# An antibody Fv against a Radiobacillus DUF3055 protein

The surface covered by this antibody had two parts. One was a tyrosine-rich loop with its flanking strands, facing the heavy chain. The other was a pair of glutamate-bearing helices and their connecting loop, facing mainly the light chain. Both belonged to a DUF3055 family protein from Radiobacillus.

Target sequence: MEANEMGKSFLEDKHIQIPARKVSFKGKYYRYDLLVVEEKEEDGNRIVLDLNGNRFTHMKLEDVEKEGFLEHALQLTEIEAEDIKPFLREILS

Starting Fv: VH: QVQLVQSGAEVKKPGASVKVSCKASGYTFTDHLMNWVRQAPGQGLEWIGWIFPGDGHTKYNEKFKGRVTMTRDTSISTAYMELSRLRSDDTAVYYCATPDEDIRHLFLYWGQGTLVTVSS VL: DIQMTQSPSSLSASVGDRVTITCKASQNIYNKLAWFQQKPGKAPKALIYSATNLLSGVPSRFSGSGSGTDFTLTISSLQPEDFATYYCQQSQKSPYTFGQGTKLEIK

Structure prediction before any mutation:
């Protein structure tokens, strides 16, 4: 006697199109390339991807000013985190 | 092609100052940080600070704060590092280095080095 | 300040040997580590950036690994021209600090 084996199943499997903003800019010191999902999540966050660093995070405007947030969330250097802030303020506002 | 050319060797007495120059070519001088690094004979590498030539803003290693001044002349694409109140342990080769635009945390291009000797 | 500790301080090896050099950061630097080679009388030459990425023109026998605090430079088959001193350097936070160096001598 052999029990039926259940194959794997996806909890969700959808193909979606989602508006995103691809932004390249020159900060004071360096160049940055981001992809930002335009729709806010229910908690007000947006998905922000750093295309150069292969990292992403969920963030909103108020997170930009939190000490150490950008360094930790996107694995940025200290100088990169300071450099990107003015642009993130504009993008997320 | 990026090139950094530094001023020649210097011999100084304790208590004097030295000013090393670094002339940049092959890129937009005002767009990239210029770092300064030194190496005492037979020793490792030590970061001194950087200047942003676009506006002259600087960041210094606290070890040198009060004795180091970094400046630039954008009309001749040249950065300067001045170290004052020299001591014998300031004897070192002094390098300028600049990052690549895309690999922004990497000291990719280096000057040839400037030997500063401090002796009585 | 973030301290970078290299091991060993020196080593001797034969042509064809596999060589490893380690670098330990006193705190998390993510992947913000570069490896440099320096030959006598010359400026340092970058080999690897972001811990694992080989610079153009650097022989494929060089590789880097690690993240966080523990990093390794490997030379898979040592060549005579690899005689040099090797430095790791962190760029996460100023002051940007270097390891003390590893002098590699070819037997």
């Amino acid at each position: 006697m052999e029990a039926n084996e259940m194959g794997k199943s996806f909890l969700e499997d959808k193909h979606i199109q989602i508006p995103a903003r691809k932004v390249s800019f020159k900060g004071k010191y360096y160049r940055y390339d981001l992809l930002v999902v335009e729709e806010k999540e229910e908690d007000g966050n947006r998905i922000v991807l750093d295309l150069n660093g292969n990292r992403f995070t969920h963030m909103k405007l108020e997170d930009v000013e939190k000490e150490g947030f950008l360094e930790h969330a996107l694995q940025l250097t200290e100088i990169e985190a300071e450099d990107i802030k003015p642009f993130l303020r504009e993008i997320l506002s | 092609q990026v090139q950094l050319v530094q001023s020649g060797a210097e011999v100084k007495k304790p208590g004097a100052s030295v000013k090393v120059s670094c002339k940049a070519s092959g890129y937009t001088f005002t767009d990239h940080l210029m770092n300064w690094v030194r190496q005492a004979p037979g020793q490792g590498l030590e970061w001194i600070g950087w200047i942003f030539p676009g506006d002259g803003h600087t960041k210094y290693n606290e070890k040198f704060k009060g004795r180091v001044t970094m400046t630039r002349d954008t009309s001749i694409s040249t950065a300067y590092m001045e170290l004052s109140r020299l001591r014998s342990d300031d004897t070192a080769v002094y390098y300028c280095a600049t990052p690549d635009e895309d690999i922004r945390h990497l000291f990719l291009y280096w000057g040839q080095g400037t030997l500063v000797t401090v002796s009585s | 300040d973030i301290q970078m500790t290299q091991s060993p301080s020196s080593l001797s090896a034969s042509v064809g040997d596999r060589v490893t050099i380690t670098c330990k950061a006193s705190q998390n630097i993510y992947n913000k580590l570069a490896w440099f080679q320096q030959k006598p009388g010359k400026a340092p030459k970058a080999l690897i950036y972001s811990a694992t990425n080989l610079l153009s023109g650097v022989p494929s026998r060089f590789s880097g690994s690690g993240s966080g605090t523990d990093f390794t430079l490997t030379i898979s088959s040592l060549q005579p021209e690899d005689f040099a001193t090797y430095y790791c350097q962190q760029s996460q936070k100023s002051p940007y600090t270097f390891g003390q160096g590893t002098k590699l001598e070819i037997k």

Residues are numbered sequentially along each chain, not by an antibody scheme. Every structure and every gain or loss in binding described here was a computer prediction, with no laboratory measurement behind it. Each step made one substitution in the current lead, the best design up to that point.

## 1. Light-chain Q92E

Q92E, in CDR-L3, badly underperformed the starting design in silico. The glutamine had hydrogen-bonded to the backbone of target L76, while its own backbone paired with that of target E78. With glutamate, no reliable binding pose emerged. Losing a hydrogen-bond donor and adding negative charge near an acidic surface may both have hurt.

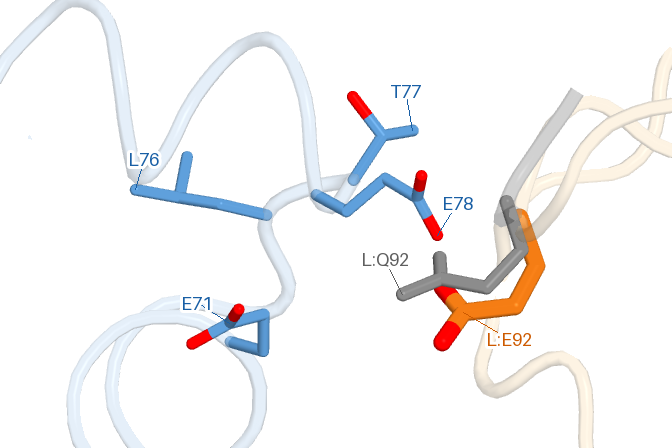
Light-chain Q92E beside target L76, T77 and E78, with the old side chain gray, the new one orange and the target's residues blue. Here and below, any dashes link polar atoms that lie close in one sampled model; the text follows the consensus of the predictions, so the two can differ.

## 2. Light-chain S91T

One position earlier, S91T outperformed the starting design in silico and became the current lead. Serine and threonine both only grazed target T77, so contacts did not explain the gain. The branched side chain may have steadied CDR-L3.

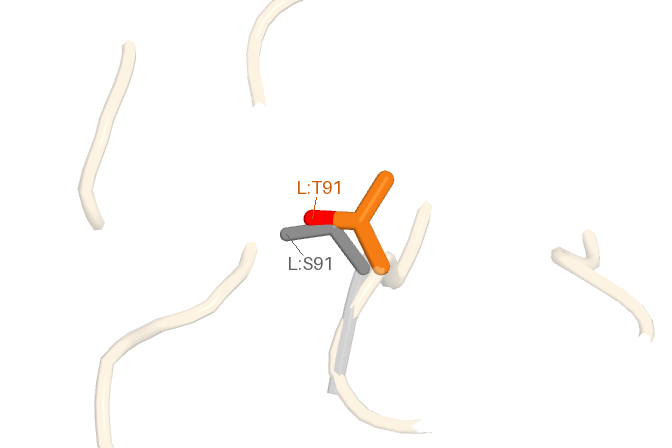
Light-chain S91T, with no target residue near enough to draw.

## 3. Light-chain Y30W

With Y30W in CDR-L1, the design fell far below the current lead in silico. Tyrosine had rested against target E71 and Q75; tryptophan lay against H72 and Q75 instead. Light-chain K93 also lost touch with target E78, suggesting a disturbance beyond the substituted site.

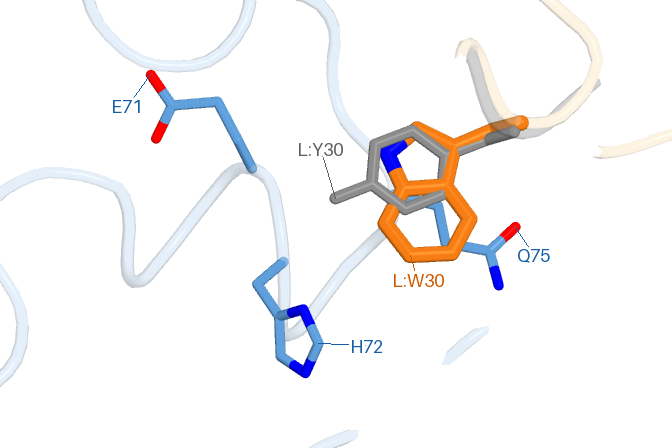
Light-chain Y30W near target E71, H72 and Q75.

## 4. Light-chain Y30T

Y30T also underperformed heavily in silico. The short threonine kept the contact with target Q75 but no longer reached E71. That smaller footprint may have mattered in this particular lead.

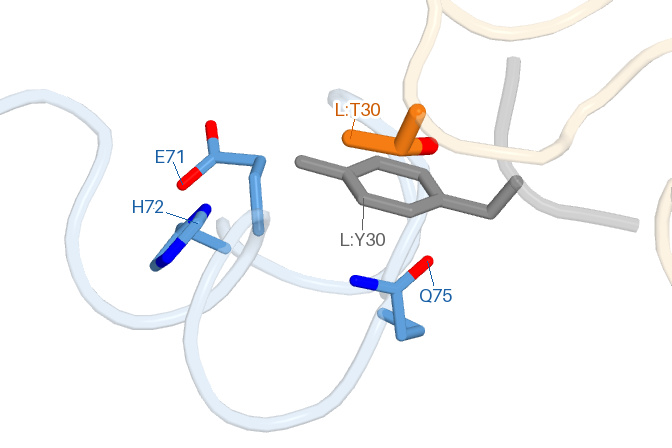
Light-chain Y30T alongside target E71, H72 and Q75.

## 5. Light-chain Q92F

In silico, Q92F underperformed by a wide margin. Phenylalanine kept the backbone pairing with target E78 and leaned on L76, but its ring could not replace glutamine's hydrogen bond. Light-chain Y30 traded packing on target E71 for a hydrogen bond to H72, and light-chain K93 left target E78.

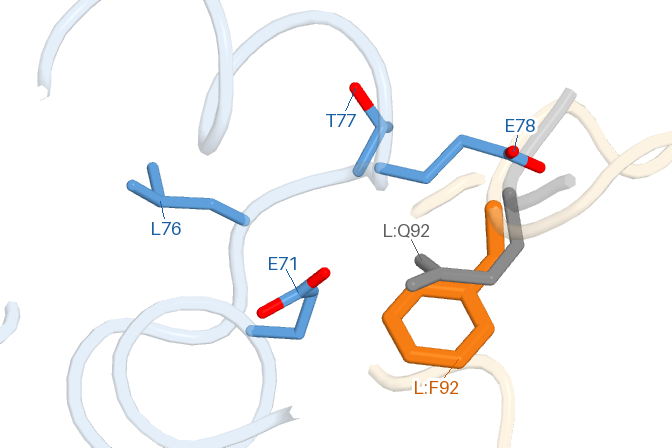
Light-chain Q92F among target L76, T77 and E78.

## 6. Heavy-chain F52G

F52G, in CDR-H2, produced a steep drop in silico. The phenylalanine ring had lain against target K28 and Y29, and with glycine the complex could not be modelled with confidence. Removing the side chain probably cost both packing surface and loop rigidity.

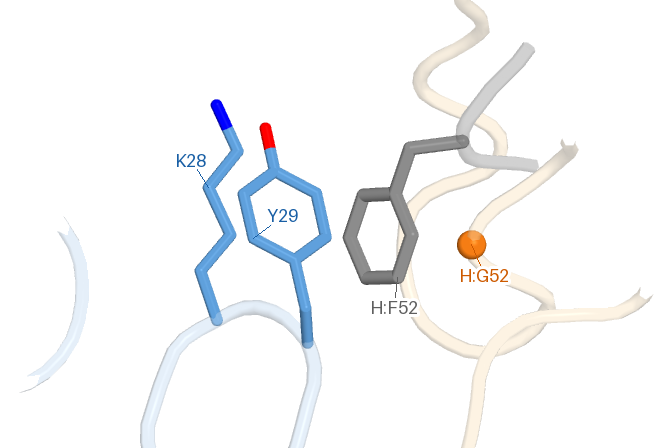
Heavy-chain F52G opposite target K28 and Y29.

## 7. Light-chain K32R

The conservative CDR-L1 substitution K32R severely underperformed in silico. Lysine had donated a hydrogen bond to the backbone of target Q75 and packed against T77. Arginine kept the charge but yielded no dependable pose, perhaps because its broad guanidinium group did not fit there.

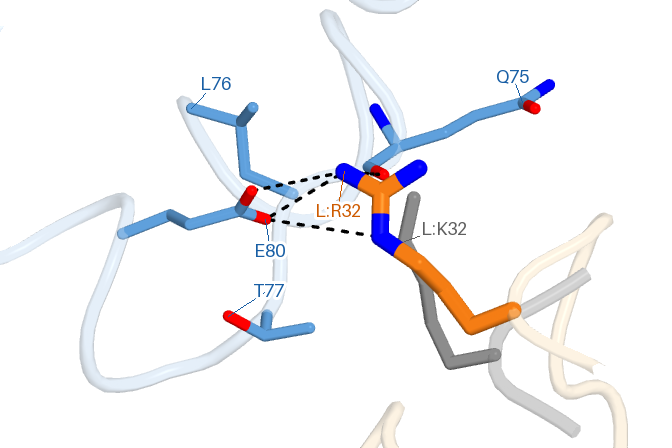
Light-chain K32R near target Q75, L76, T77 and E80.

## 8. Heavy-chain H57D

H57D, in CDR-H2, outperformed the current lead in silico and was carried forward alongside light-chain S91T. Histidine had hydrogen-bonded to target K28. Aspartate formed a salt bridge there and added a hydrogen bond to target Y29. Since heavy-chain D55 had paired with K28 from the start, this lysine seemed to welcome a second acidic partner.

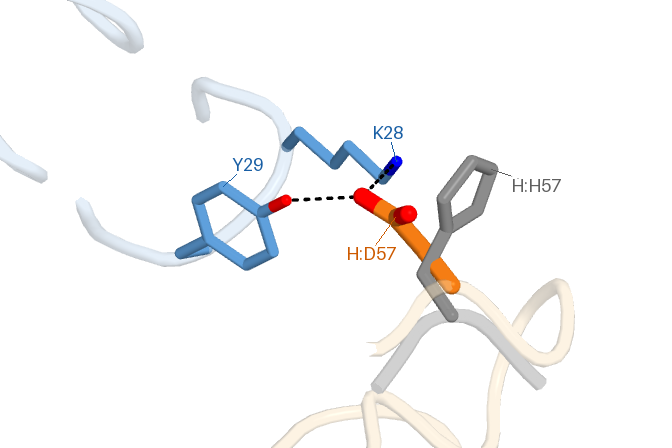
Heavy-chain H57D facing target K28 and Y29.

## 9. Heavy-chain L33A

The CDR-H1 substitution L33A ran level with the current lead in silico and was not kept. Alanine gave up leucine's packing against target Y29, and heavy-chain R104 lost its backbone hydrogen bond to target Y30. Heavy-chain H105, however, gained hydrogen bonds to target Y30 and T77, which may have compensated.

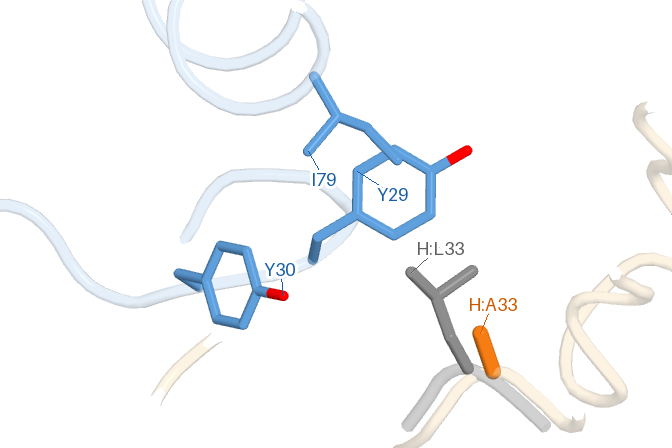
Heavy-chain L33A beside target Y29, Y30 and I79.

## 10. Light-chain Y30V

Y30V roughly matched the current lead in silico, and the tyrosine stayed. Of the ring's partners, target E71, H72 and Q75, valine retained only Q75, and several heavy-chain contacts shifted. Threonine had kept that same contact and fared far worse in an earlier lead, so either valine's nonpolar character or the changed background could have made the difference.

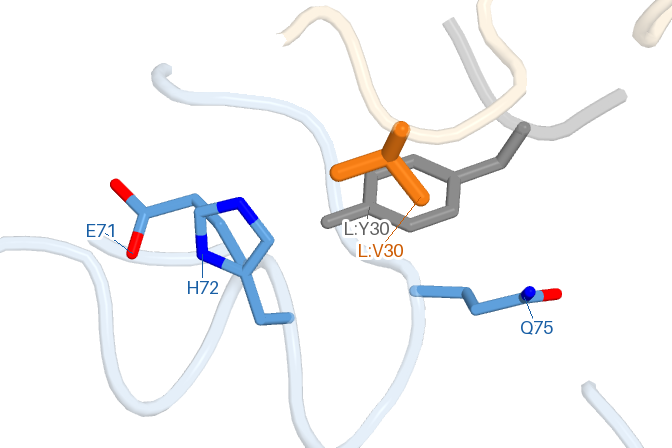
Light-chain Y30V near target E71, H72 and Q75.

## 11. Heavy-chain R104F

R104F, in CDR-H3, made little difference in silico and was set aside. Arginine had packed against target Y30, Y32 and E80, hydrogen-bonded to Y30 and the R31 backbone, and formed a salt bridge with E80. Phenylalanine offered only packing, against target Y30, I79 and E80, and heavy-chain D57 lost its bond to target Y29. A large nonpolar surface apparently could stand in for the polar network.

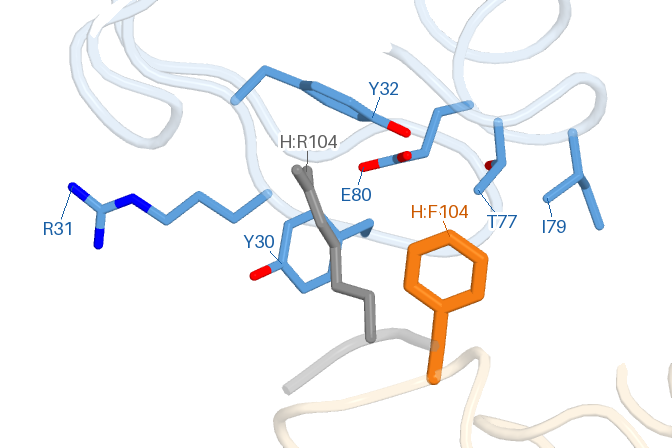
Heavy-chain R104F among target Y30, R31, Y32, I79 and E80.

## 12. Light-chain K93E

Reversing a CDR-L3 charge with K93E made the design underperform sharply in silico. Both side chains lay against target E78, so the contact itself survived. The likely penalty was electrostatic, with one carboxylate now beside another.

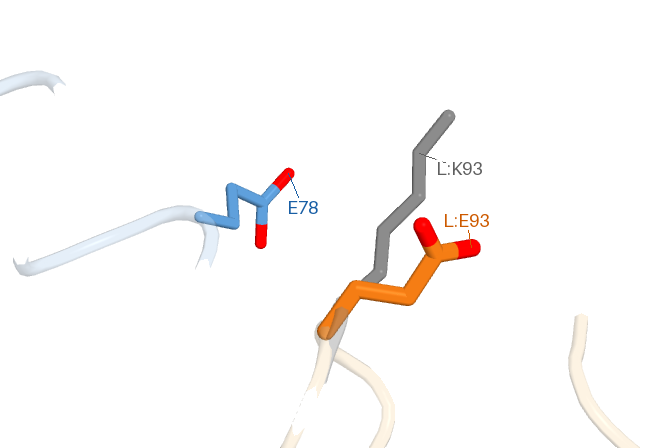
Light-chain K93E next to target E78.

## 13. Heavy-chain W50V

The current lead far outperformed the CDR-H2 variant W50V in silico. Tryptophan had spanned target Y29 and I79, linking the two parts of the site, whereas valine made no lasting contact. Heavy-chain D57 also lost its bond to target Y29. New packing between heavy-chain L33 and target Y30 evidently could not replace the indole.

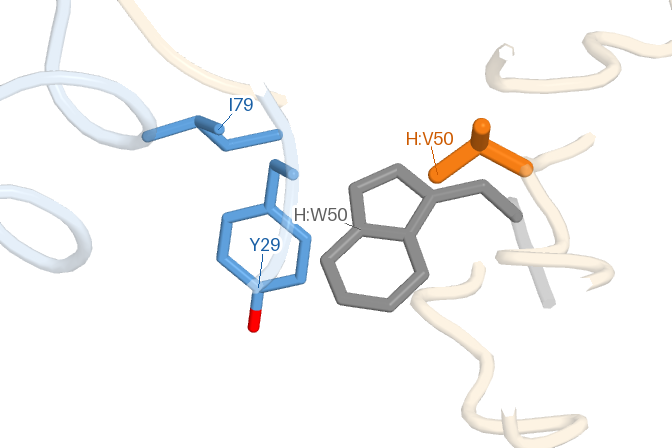
Heavy-chain W50V opposite target Y29 and I79.

## 14. Heavy-chain L106V

L106V, in CDR-H3, outperformed in silico and joined the two earlier substitutions in the current lead. Neither leucine nor valine touched the target consistently, and heavy-chain R104 even lost its backbone hydrogen bond to target Y30. The contacts left the gain unexplained, though an effect on loop shape was possible.

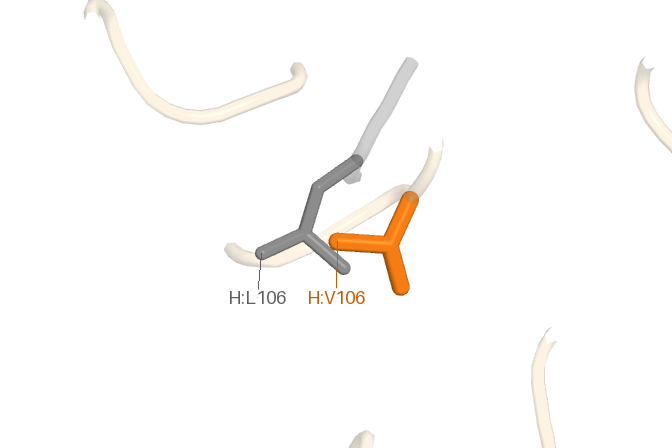
Heavy-chain L106V, with no target residue within drawing range.

## 15. Light-chain T91Q

T91Q trailed the current lead badly in silico. Glutamine, like threonine, merely brushed target T77, but light-chain S94 lost both hydrogen bonds to target E78. CDR-H3 contacts also rearranged, with heavy-chain R104 gaining a salt bridge to target D50 and heavy-chain H105 packing on T77 instead of E80. The longer side chain may have crowded these loops.

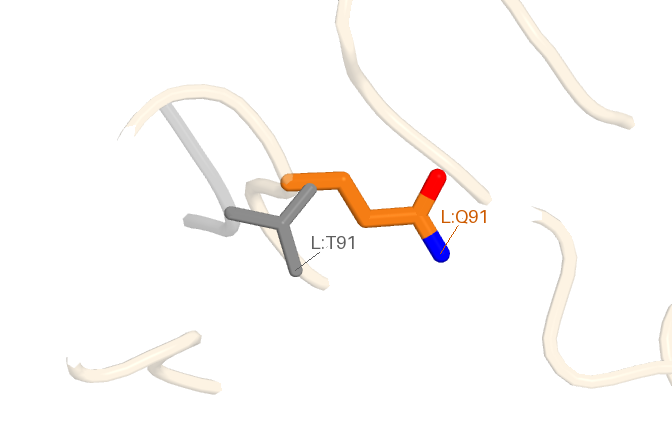
Light-chain T91Q, with no target residue close enough to appear.

## 16. Light-chain Y30W

Tried in the updated lead, Y30W came out about even in silico and was not adopted. Tryptophan now preserved all of tyrosine's packing against target E71, H72 and Q75. The contrast with step 3 suggested that tolerance here depended on the rest of the antibody, which had since acquired two heavy-chain substitutions.

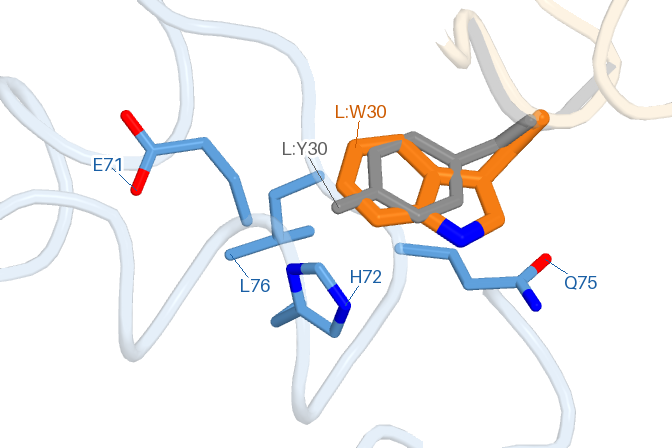
Light-chain Y30W against target E71, H72, Q75 and L76.

## 17. Heavy-chain F52P

A large in silico loss followed F52P. Proline still touched target K28 and Y29, but contacts elsewhere moved. Heavy-chain D31 and H32 engaged target R31 and Y30, respectively, while heavy-chain R104 lost its bond to the target R31 backbone and light-chain Y30 left target E71 and H72. As with glycine, the result suggested that the aromatic ring helped seat the antibody.

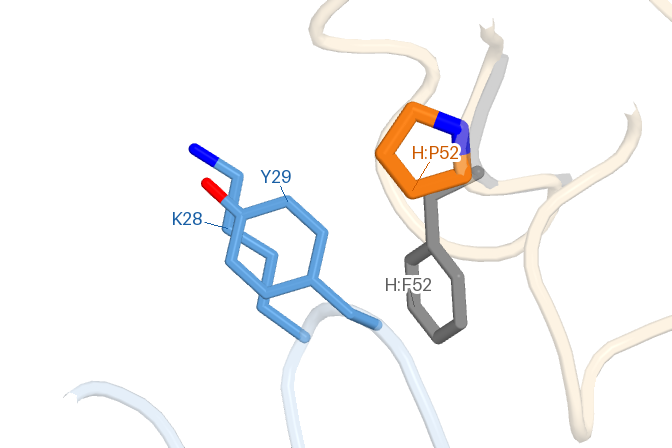
Heavy-chain F52P near target K28 and Y29, with the old binder laid onto the new pose.

## 18. Light-chain Q92Y

Q92Y greatly underperformed the current lead in silico. Tyrosine packed against target T77 but lost both of glutamine's hydrogen bonds, to L76 and E78. Light-chain S94 lost its backbone bond to target E78, light-chain Y30 slipped off target E71 and H72, and CDR-H3 made new contacts. None of the three replacements at this position preserved the bond to L76, a plausible shared cause of their losses.

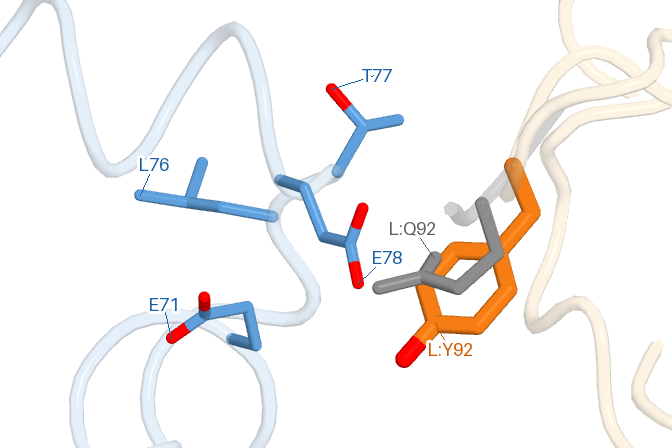
Light-chain Q92Y beside target L76, T77 and E78.

## What the predictions favored on this surface

The best design combined light-chain S91T with heavy-chain H57D and L106V. It far outperformed the starting Fv in silico, and its interface was predicted with confidence.

Final Fv: VH: QVQLVQSGAEVKKPGASVKVSCKASGYTFTDHLMNWVRQAPGQGLEWIGWIFPGDGDTKYNEKFKGRVTMTRDTSISTAYMELSRLRSDDTAVYYCATPDEDIRHVFLYWGQGTLVTVSS VL: DIQMTQSPSSLSASVGDRVTITCKASQNIYNKLAWFQQKPGKAPKALIYSATNLLSGVPSRFSGSGSGTDFTLTISSLQPEDFATYYCQQTQKSPYTFGQGTKLEIK

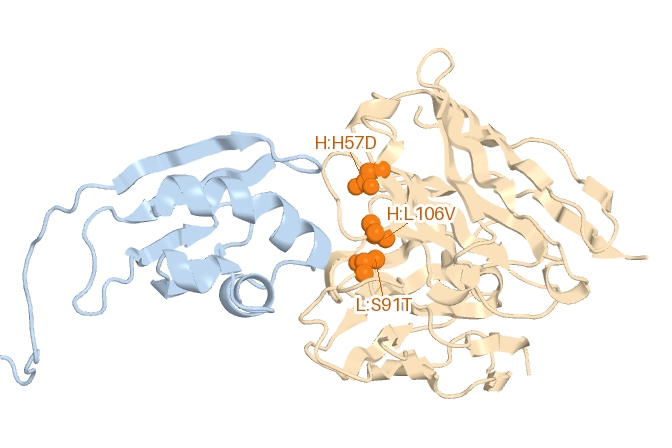
The final complex, with the target pale blue, the binder pale orange and the side chains changed from the start as orange spheres.

Around target K28 and Y29, the predictions favored aromatic rings at heavy-chain W50 and F52, with W50 also reaching target I79, and acids at heavy-chain D55 and D57 to pair with the lysine. Along target Q75 to E78, they favored light-chain K32 and Q92 for hydrogen bonds to the backbone, with light-chain K93 and S94 against E78. Small branched residues did best at light-chain 91 and heavy-chain 106, despite little or no target contact.

There was more freedom at heavy-chain 104, which accepted arginine or phenylalanine, and heavy-chain 33, which accepted leucine or alanine. Tyrosine was the dependable choice at light-chain 30, where tolerance varied with the background.

The predictions argued against acids near target E78, aromatic rings at light-chain 92, bulkier side chains at light-chain 32 or 91, and shrinking either aromatic residue in CDR-H2.